User: The target is a HEAT repeat-containing protein from an unclassified Mucilaginibacter.

Target sequence: MEIAQLINQIIPPSDWEHREGFMNMHIIDQLSYSKRQLVESLLMEKLIEKKSADTLIVETLAYMKSTKSLPVLNNLLITSPDNFVKLIIATSIFKISLDYAMVDIAIDLFLTFNDKYQKIPAFVYLKSFNDNKTDAFIKKYINDPDYLISYKAKRHLGLN

Starting minibinder sequence: MDLKEFKKKLKELEKEFKDPEEEIEKLKKIMKEYKDYLKEKGLYNHDEGAERILRVMRKLIYD

Here is the predicted structure of the unmutated complex.
């Protein structure tokens, strides 16, 4: 299989019809060592080329434990104008490097969300740290006056 | 509905509910209407932000 075709299978066009429910972990897991290194490099090039953070590329590099991508990801964390995208990037940096500064950064990003429909999916990313500090932070919402917020906070903590 | 109407419906829904399961079901309907609009207008490839919004909505609803 040509490498360009493989990249397109890993990162399909950025629209909902191609990406809804899409998962690429099984494709990544089957790569030979040499193809894995080439895919890593090409995904980094793709991420840099667009100047915007394609979050599927970001999450794929995190799954691959791509330490080579950390400088690019740290730059995107600083330059991205979208705090939800920044949260995804911070989570990905932590998954690669266990940089615990990302825990505080993620909590600070969460605090910028005034919209419950941003807060609730952000719980998913905070929970993905599997860290006592983010769990304690989510616990602050288990008695939130908004019924959906409290319901989802409890769900992520296994309390309902 | 377009993106502005989608955001307006979410804001209106945000203030109505005491039952999380009912709110989730209404969110599913709003998301489907937005997807159908994008498909009907052929905008899914021309609005990269729409994919990100819909991915976030799936986490809101199902996670």
């Amino acid at each position: 299989m040509e490498i360009a075709q493989l990249i397109n299978q890993i990162i399909p066009p950025s629209d909902w019809e191609h990406r809804e429910g899409f998962m690429n972990m099984h494709i990544i897991d089957q790569l030979s060592y040499s193809k894995r290194q080439l895919v890593e490099s090409l995904l980094m090039e793709k991420l840099i080329e667009k100047k915007s953070a394609d979050t599927l590329i970001v999450e794929t590099l995190a799954y691959m434990k791509s330490t080579k991508s950390l400088p690019v990801l740290n730059n995107l964390l600083i330059t991205s104008p979208d705090n939800f995208v920044k949260l995804i990037i911070a989570t990905s940096i932590f998954k690669i490097s266990l940089d615990y500064a990302m825990v505080d950064i993620a909590i600070d990003l969460f605090l910028t969300f005034n919209d419950k429909y941003q807060k609730i999916p952000a719980f998913v990313y905070l929970k993905s740290f599997n860290d006592n500090k983010t769990d304690a932070f989510i616990k602050k919402y288990i008695n939130d006056p908004d019924y959906l917020i409290s319901y989802k906070a409890k769900r992520h903590l296994g309390l309902n | 509905m377009d993106l502005k109407e989608f955001k307006k419906k979410l804001k209106e829904l945000e203030k109505e509910f005491k039952d999380p399961e009912e709110e989730i079901e209404k969110l599913k309907k709003i998301m489907k209407e937005y997807k159908d609009y994008l498909k009907e207008k052929g905008l899914y490839n021309h609005d990269e932000g729409a994919e990100r919004i819909l991915r976030v909505m799936r986490k809101l609803i199902y996670d």

Model: All structures and binding outcomes here are computed predictions, with nothing measured in an assay.

User: In the first round, does mutating the binder's Glu14 to Leu and Ile61 to His outperform the starting design?

Model: No, it is predicted to underperform badly. Glu14 lies against the target's Lys116 and Tyr117, and Ile61 makes a backbone hydrogen bond to the target's Lys152. The variant has no reliable modelled placement, so neither mutation can be singled out. The starting design remains the template, the best so far on which each round builds.

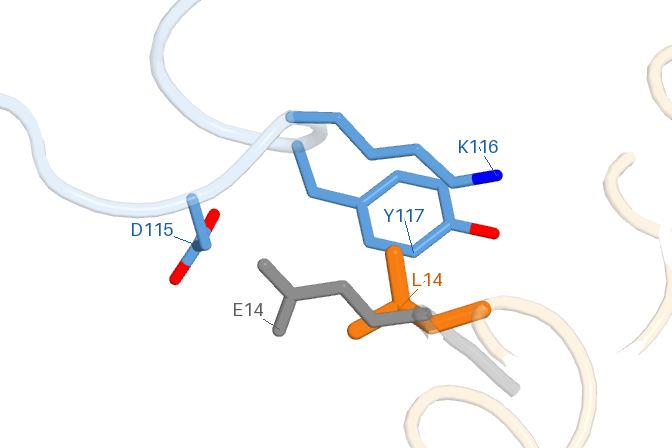
Glu14 to Leu beside Asp115, Lys116 and Tyr117, with the old side chain gray, the new one orange and target residues blue. Each close-up shows one of several predicted models, with close polar atoms joined by dashes; a bond that most other predictions lack is treated as absent in the text.

User: If I introduce Arg55 to Leu and Val56 to Gln in the binder's third helix, does binding go down?

Model: No, predicted binding goes up, and this becomes the template. Arg55 gives up a hydrogen bond to the target's Thr55 and a salt bridge to its Glu59, while leucine only grazes Thr55, Ile88 and Tyr125. Gln56 rests on the target's Phe84 and Pro121, as valine does. This largely nonpolar patch may suit an uncharged residue at 55, but the two mutations share the credit.

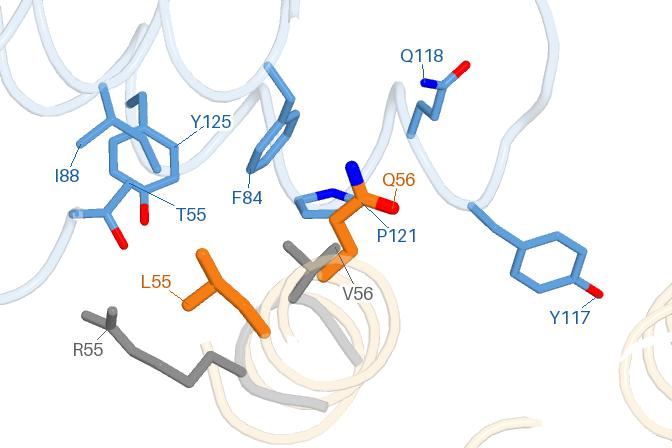
Arg55 to Leu and Val56 to Gln, with target residues including Thr55, Phe84, Ile88 and Pro121.

User: Describe the binding consequence of Asn45 to Ser with Arg52 to Ile.

Model: Improvement, as predicted, and both carry forward. The loop residue Asn45 hydrogen-bonds to the backbone of the target's Trp16, which serine merely brushes. In the third helix, Ile52 trades arginine's salt bridge with the target's Asp82 for contact with Phe84, while keeping Val85. A branched hydrocarbon plausibly fits those greasy neighbors better, though its contribution is not isolated.

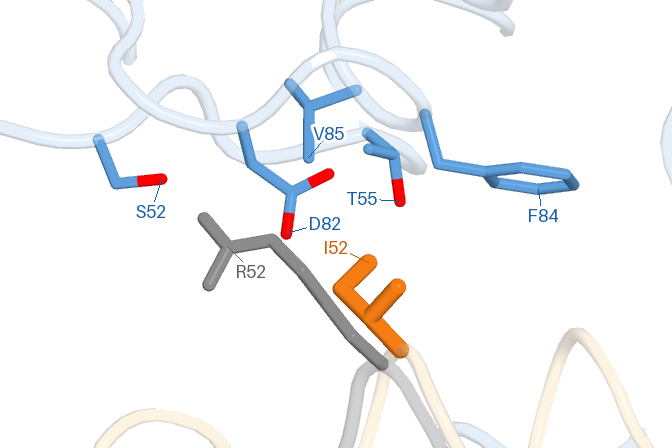
Arg52 to Ile near the target's Asp82, Phe84 and Val85.

User: Which direction does affinity move with Glu14 to Ile and Glu23 to Phe?

Model: Sharply downward in the prediction, so the template stays. Glu14 has a backbone hydrogen bond to the target's Tyr117. Glu23, in the second helix, hydrogen-bonds to that tyrosine and forms a salt bridge with the target's Lys116. No dependable complex emerges for the variant. Removing both acids near that lysine may be the cause.

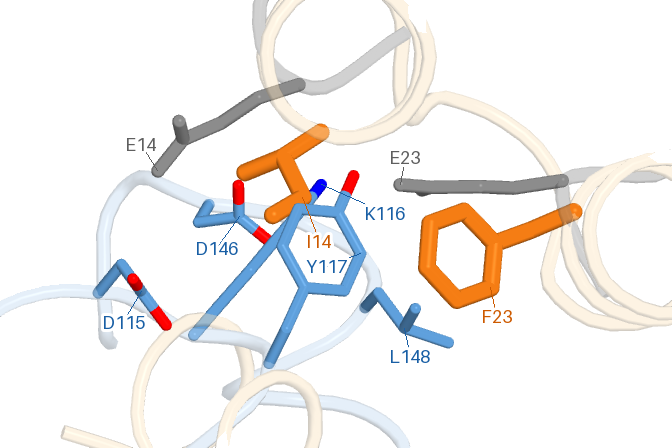
Glu14 to Ile and Glu23 to Phe, laid onto the earlier design's pose, near the target's Lys116, Tyr117 and Asp146.

User: How would Tyr44 to Ser change the interaction with the target?

Model: It is predicted to strengthen it, giving a new template. Tyr44, in the binder's loop, shares a backbone hydrogen bond with the target's Trp16, whereas serine just skims Asp15. The binder's Glu14 also ceases to sit close to the target's like-charged Asp146. The local contacts do not explain the gain, but the aromatic ring is evidently dispensable.

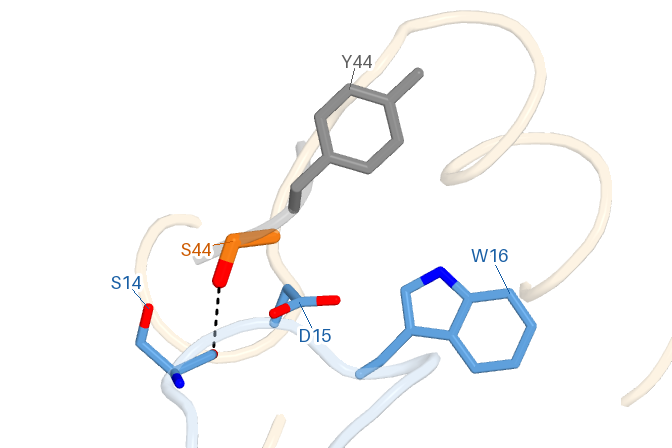
Tyr44 to Ser beside the target's Ser14, Asp15 and Trp16.

User: Is binding enhanced by Lys15 to Asn with Glu21 to Lys?

Model: No, predicted binding is essentially unaltered, and neither is kept. Lys15 in the first helix and Glu21 in the second have no lasting contact with the target. Asn15 only brushes the target's Lys116, and Lys21 stays clear, which probably explains why even a charge reversal passes unnoticed.

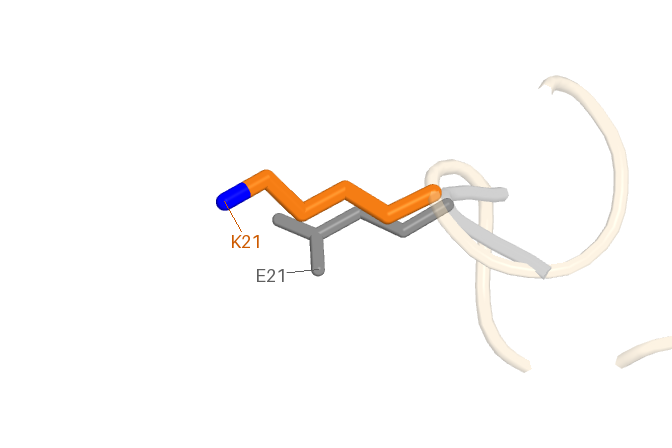
Glu21 to Lys, with no target residue close enough to be drawn.

User: Does Leu10 to Phe with Glu23 to His outperform the template?

Model: No, it is expected to underperform and is set aside. Phe10 keeps leucine's contact with the target's Tyr117 and adds a backbone hydrogen bond there. His23 hydrogen-bonds to the target's Tyr117 and Tyr147 but loses the salt bridge to Lys116. The new bonds may not make up for that charge pair, although Phe10 could also contribute.

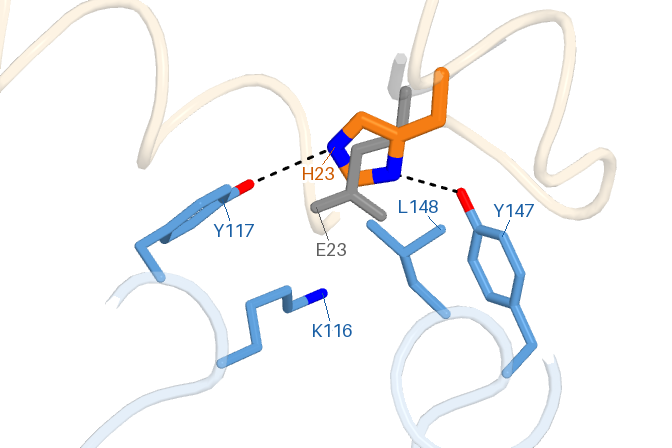
Glu23 to His among the target's Lys116, Tyr117, Tyr147 and Leu148.

User: If I introduce Lys39 to Tyr and Arg58 to Ile, does binding go down?

Model: No, it holds steady in the prediction, and the template is unchanged. At binder position 39, lysine and tyrosine both only graze the target's Glu17. Arg58 leans on the target's Glu20, while Ile58 meets Trp16 instead, perhaps exchanging one modest contact for another.

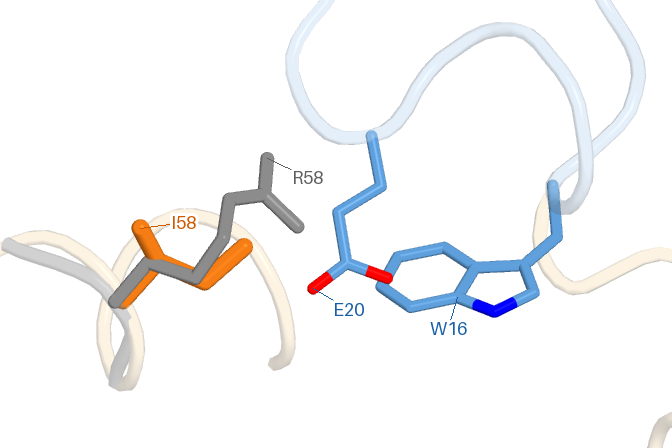
Arg58 to Ile near the target's Trp16 and Glu20.

User: What is the binding consequence of Lys59 to Ile?

Model: None, by prediction, so lysine stays. Both side chains lie across the target's Pro121, Val124 and Tyr125 from the third helix. Lysine's hydrocarbon stem probably already supplies the nonpolar surface that isoleucine offers.

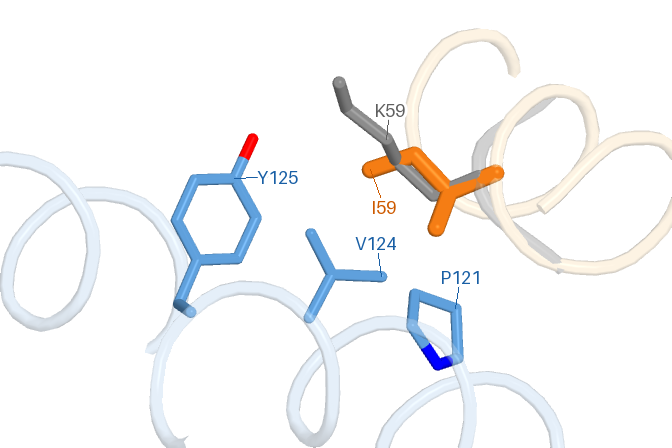
Lys59 to Ile against the target's Pro121, Val124 and Tyr125.

User: Which way does affinity move with Glu23 to Arg and Leu38 to Ala?

Model: Steeply downward, as modelled, and both are dropped. Arg23 gains a salt bridge to the target's Asp146 but puts a positive charge beside Lys116, glutamate's former partner. Further along the second helix, Ala38 sits against the target's Trp16, which leucine only skims. Charge repulsion is a plausible cause, but this round cannot separate the mutations.

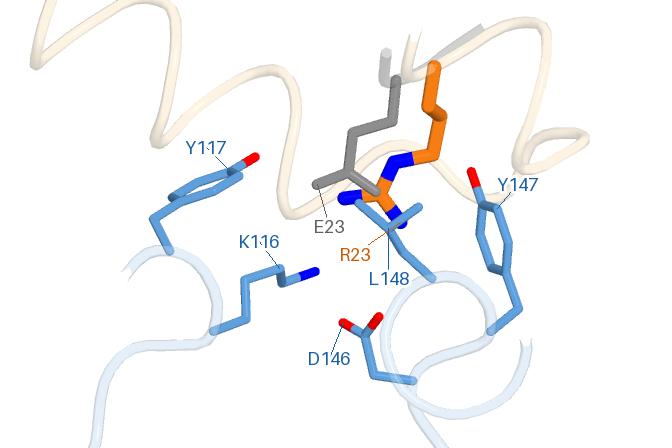
Glu23 to Arg near the target's Lys116, Tyr117 and Asp146.

User: How would Ile52 to Glu change the interaction?

Model: It would weaken it greatly, according to the prediction, so isoleucine stays. The contacts with the target's Phe84 and Val85 disappear, and the new carboxylate sits near its Asp82. The likely cost is lost hydrophobic contact combined with repulsion between acids.

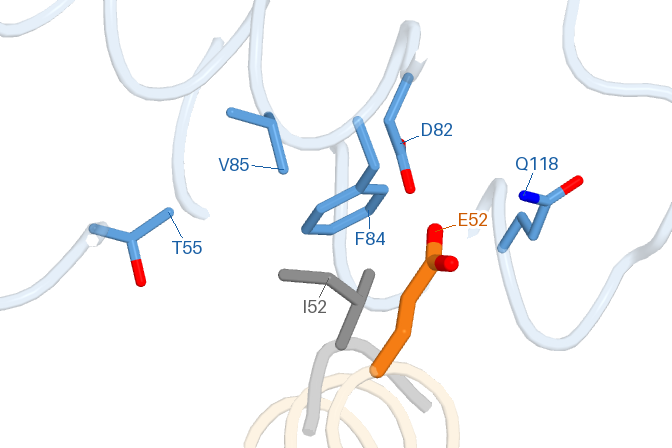
Ile52 to Glu beside the target's Asp82, Phe84 and Val85.

User: Is binding enhanced by Gln56 to Met with Lys59 to Ile?

Model: No, computed binding is about the same, and the template holds. Met56 keeps the target's Phe84 and Pro121 and also reaches Gln118, while Ile59 covers the same residues as lysine. Extra hydrophobicity here brings no apparent benefit.

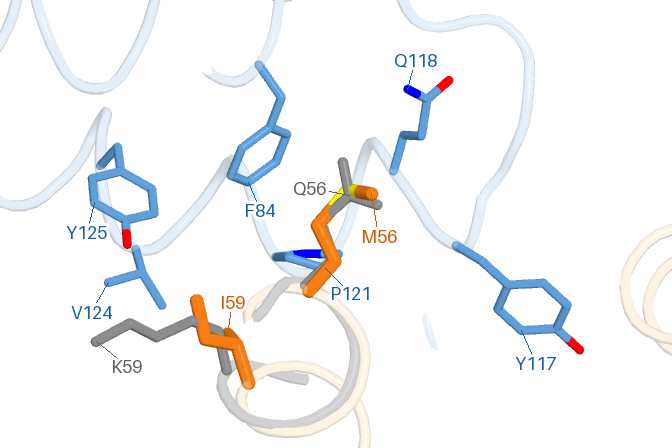
Gln56 to Met and Lys59 to Ile, with target residues including Phe84, Gln118, Pro121 and Tyr125.

User: Does Glu23 to Arg alone outperform the template?

Model: No, it underperforms in the prediction, so glutamate remains. Arginine again pairs with the target's Asp146 and keeps contact with Leu148, but faces Lys116 and loses the hydrogen bond to Tyr117. Those two partners seem to matter more than Asp146. The decline is smaller than with Leu38 to Ala included, suggesting that alanine adds its own cost in that pairing.

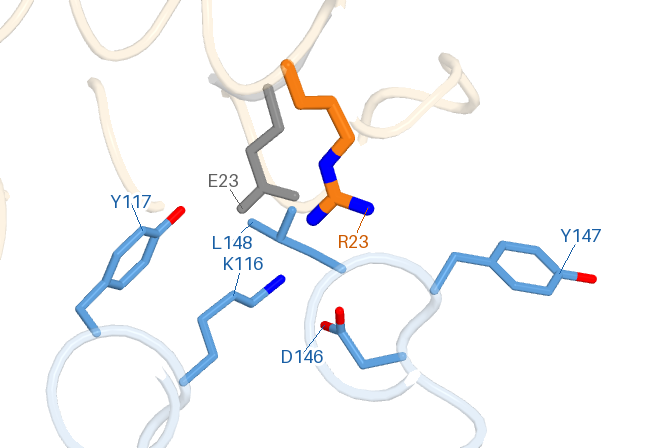
Glu23 to Arg on its own, near the target's Lys116, Asp146 and Leu148.

User: If I introduce Lys35 to Asp and Ile61 to Gln, does binding go down?

Model: Yes, predicted binding drops steeply, and neither is kept. Asp35, in the second helix, still meets the target's Trp16 but loses lysine's salt bridge to Glu20. Gln61 gives up a faint contact with the target's Lys152. The binder's Leu27 and Leu60 also lose the target's Tyr117 and Pro121, respectively, hinting at a wider disturbance that either mutation could cause.

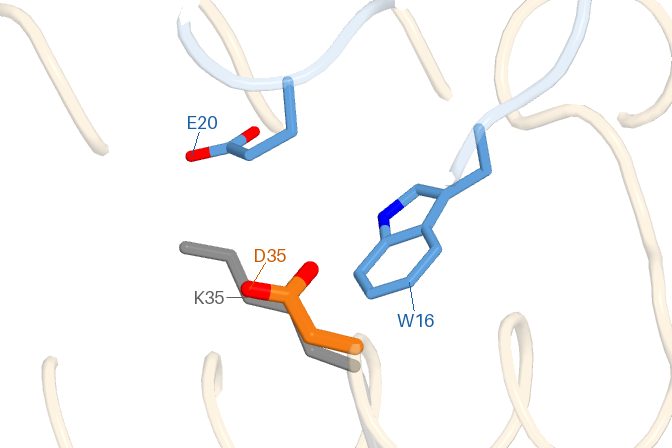
Lys35 to Asp beside the target's Trp16 and Glu20.

User: Give me the binding consequence of Lys39 to Phe.

Model: Decline, in the prediction, so the template stands. Phenylalanine presses against the target's Glu17, which lysine only brushes. A nonpolar ring may be a poor neighbor for that acid. Tyrosine, tolerated here alongside Arg58 to Ile, has a hydroxyl and makes lighter contact.

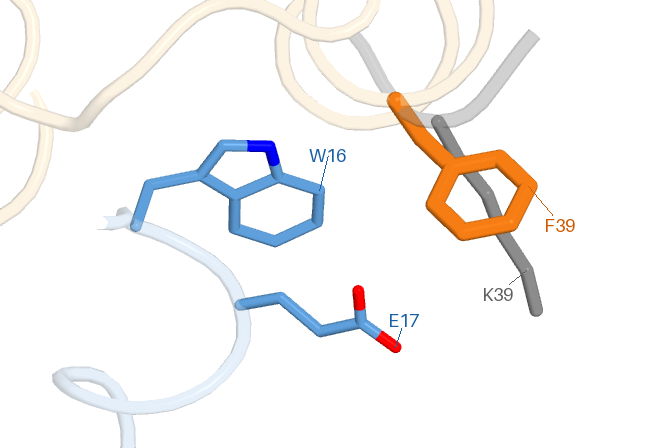
Lys39 to Phe near the target's Trp16 and Glu17.

User: Which direction does affinity move with Lys35 to Thr and Ile52 to Glu?

Model: Downward, as computed, and both are discarded. Thr35 keeps the target's Trp16 but forfeits the salt bridge to Glu20. Glu52 again sits near the target's Asp82 and loses Phe84, though it retains Val85. The loss is milder than with Ile52 to Glu alone, which the contacts do not clearly explain.

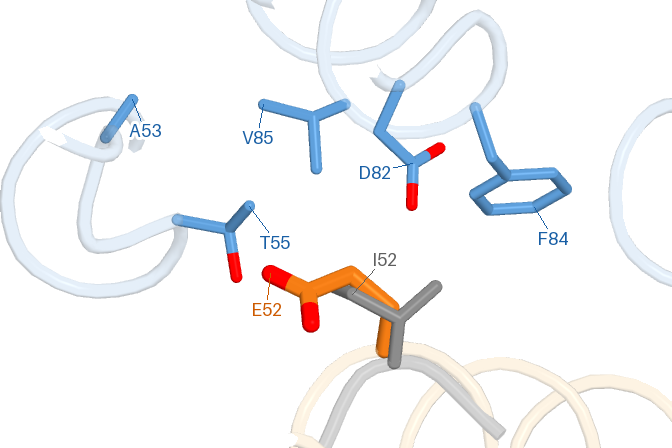
Ile52 to Glu near the target's Thr55, Asp82, Phe84 and Val85.

User: How would Pro20 to Ile change the interaction?

Model: It is predicted to weaken it severely, so proline stays. At the start of the binder's second helix, Pro20 nestles among the target's Tyr147, Leu148 and Tyr151, while isoleucine reaches only Tyr151. Proline's compact ring probably fits this aromatic cluster and steadies the helix start in a way that hydrophobicity alone cannot.

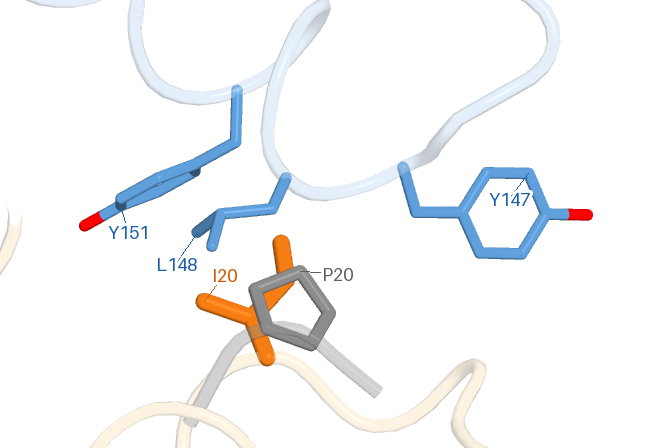
Pro20 to Ile among the target's Tyr147, Leu148 and Tyr151.

User: Which design is best overall?

Model: The template carrying Tyr44 to Ser, Asn45 to Ser, Arg52 to Ile, Arg55 to Leu and Val56 to Gln. Its predicted binding is far better than the starting design's, and its interface is modelled with confidence.

Final sequence: MDLKEFKKKLKELEKEFKDPEEEIEKLKKIMKEYKDYLKEKGLSSHDEGAEIILLQMRKLIYD

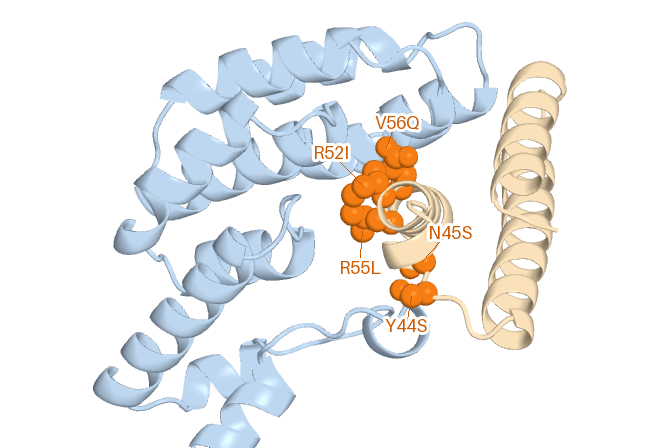
The final complex, with the target pale blue, the binder pale orange and side chains that differ from the start as orange spheres.

User: What does this target want from a binder?

Model: The predictions favor proline at binder position 20, against the target's Tyr147, Leu148 and Tyr151, and glutamate at 23, paired with its Lys116 and Tyr117. They favor a hydrophobic residue such as Ile52 over the target's Phe84 and Val85, and a small serine over tyrosine at loop position 44. Ser45, Leu55 and Gln56 come from successful pairs, so their individual value is uncertain.

The binder's Leu10, Leu27 and Leu60 surround the target's Tyr117 in the modelled complex. Glu14, Lys35 and Ile61 look worth keeping, although they are only ever changed alongside another residue. Position 59 accepts lysine or isoleucine, and 15, 21 and 58 appear tolerant.

The predictions argue against isoleucine at 20, a positive charge at 23, phenylalanine at 39 and an acid at 52.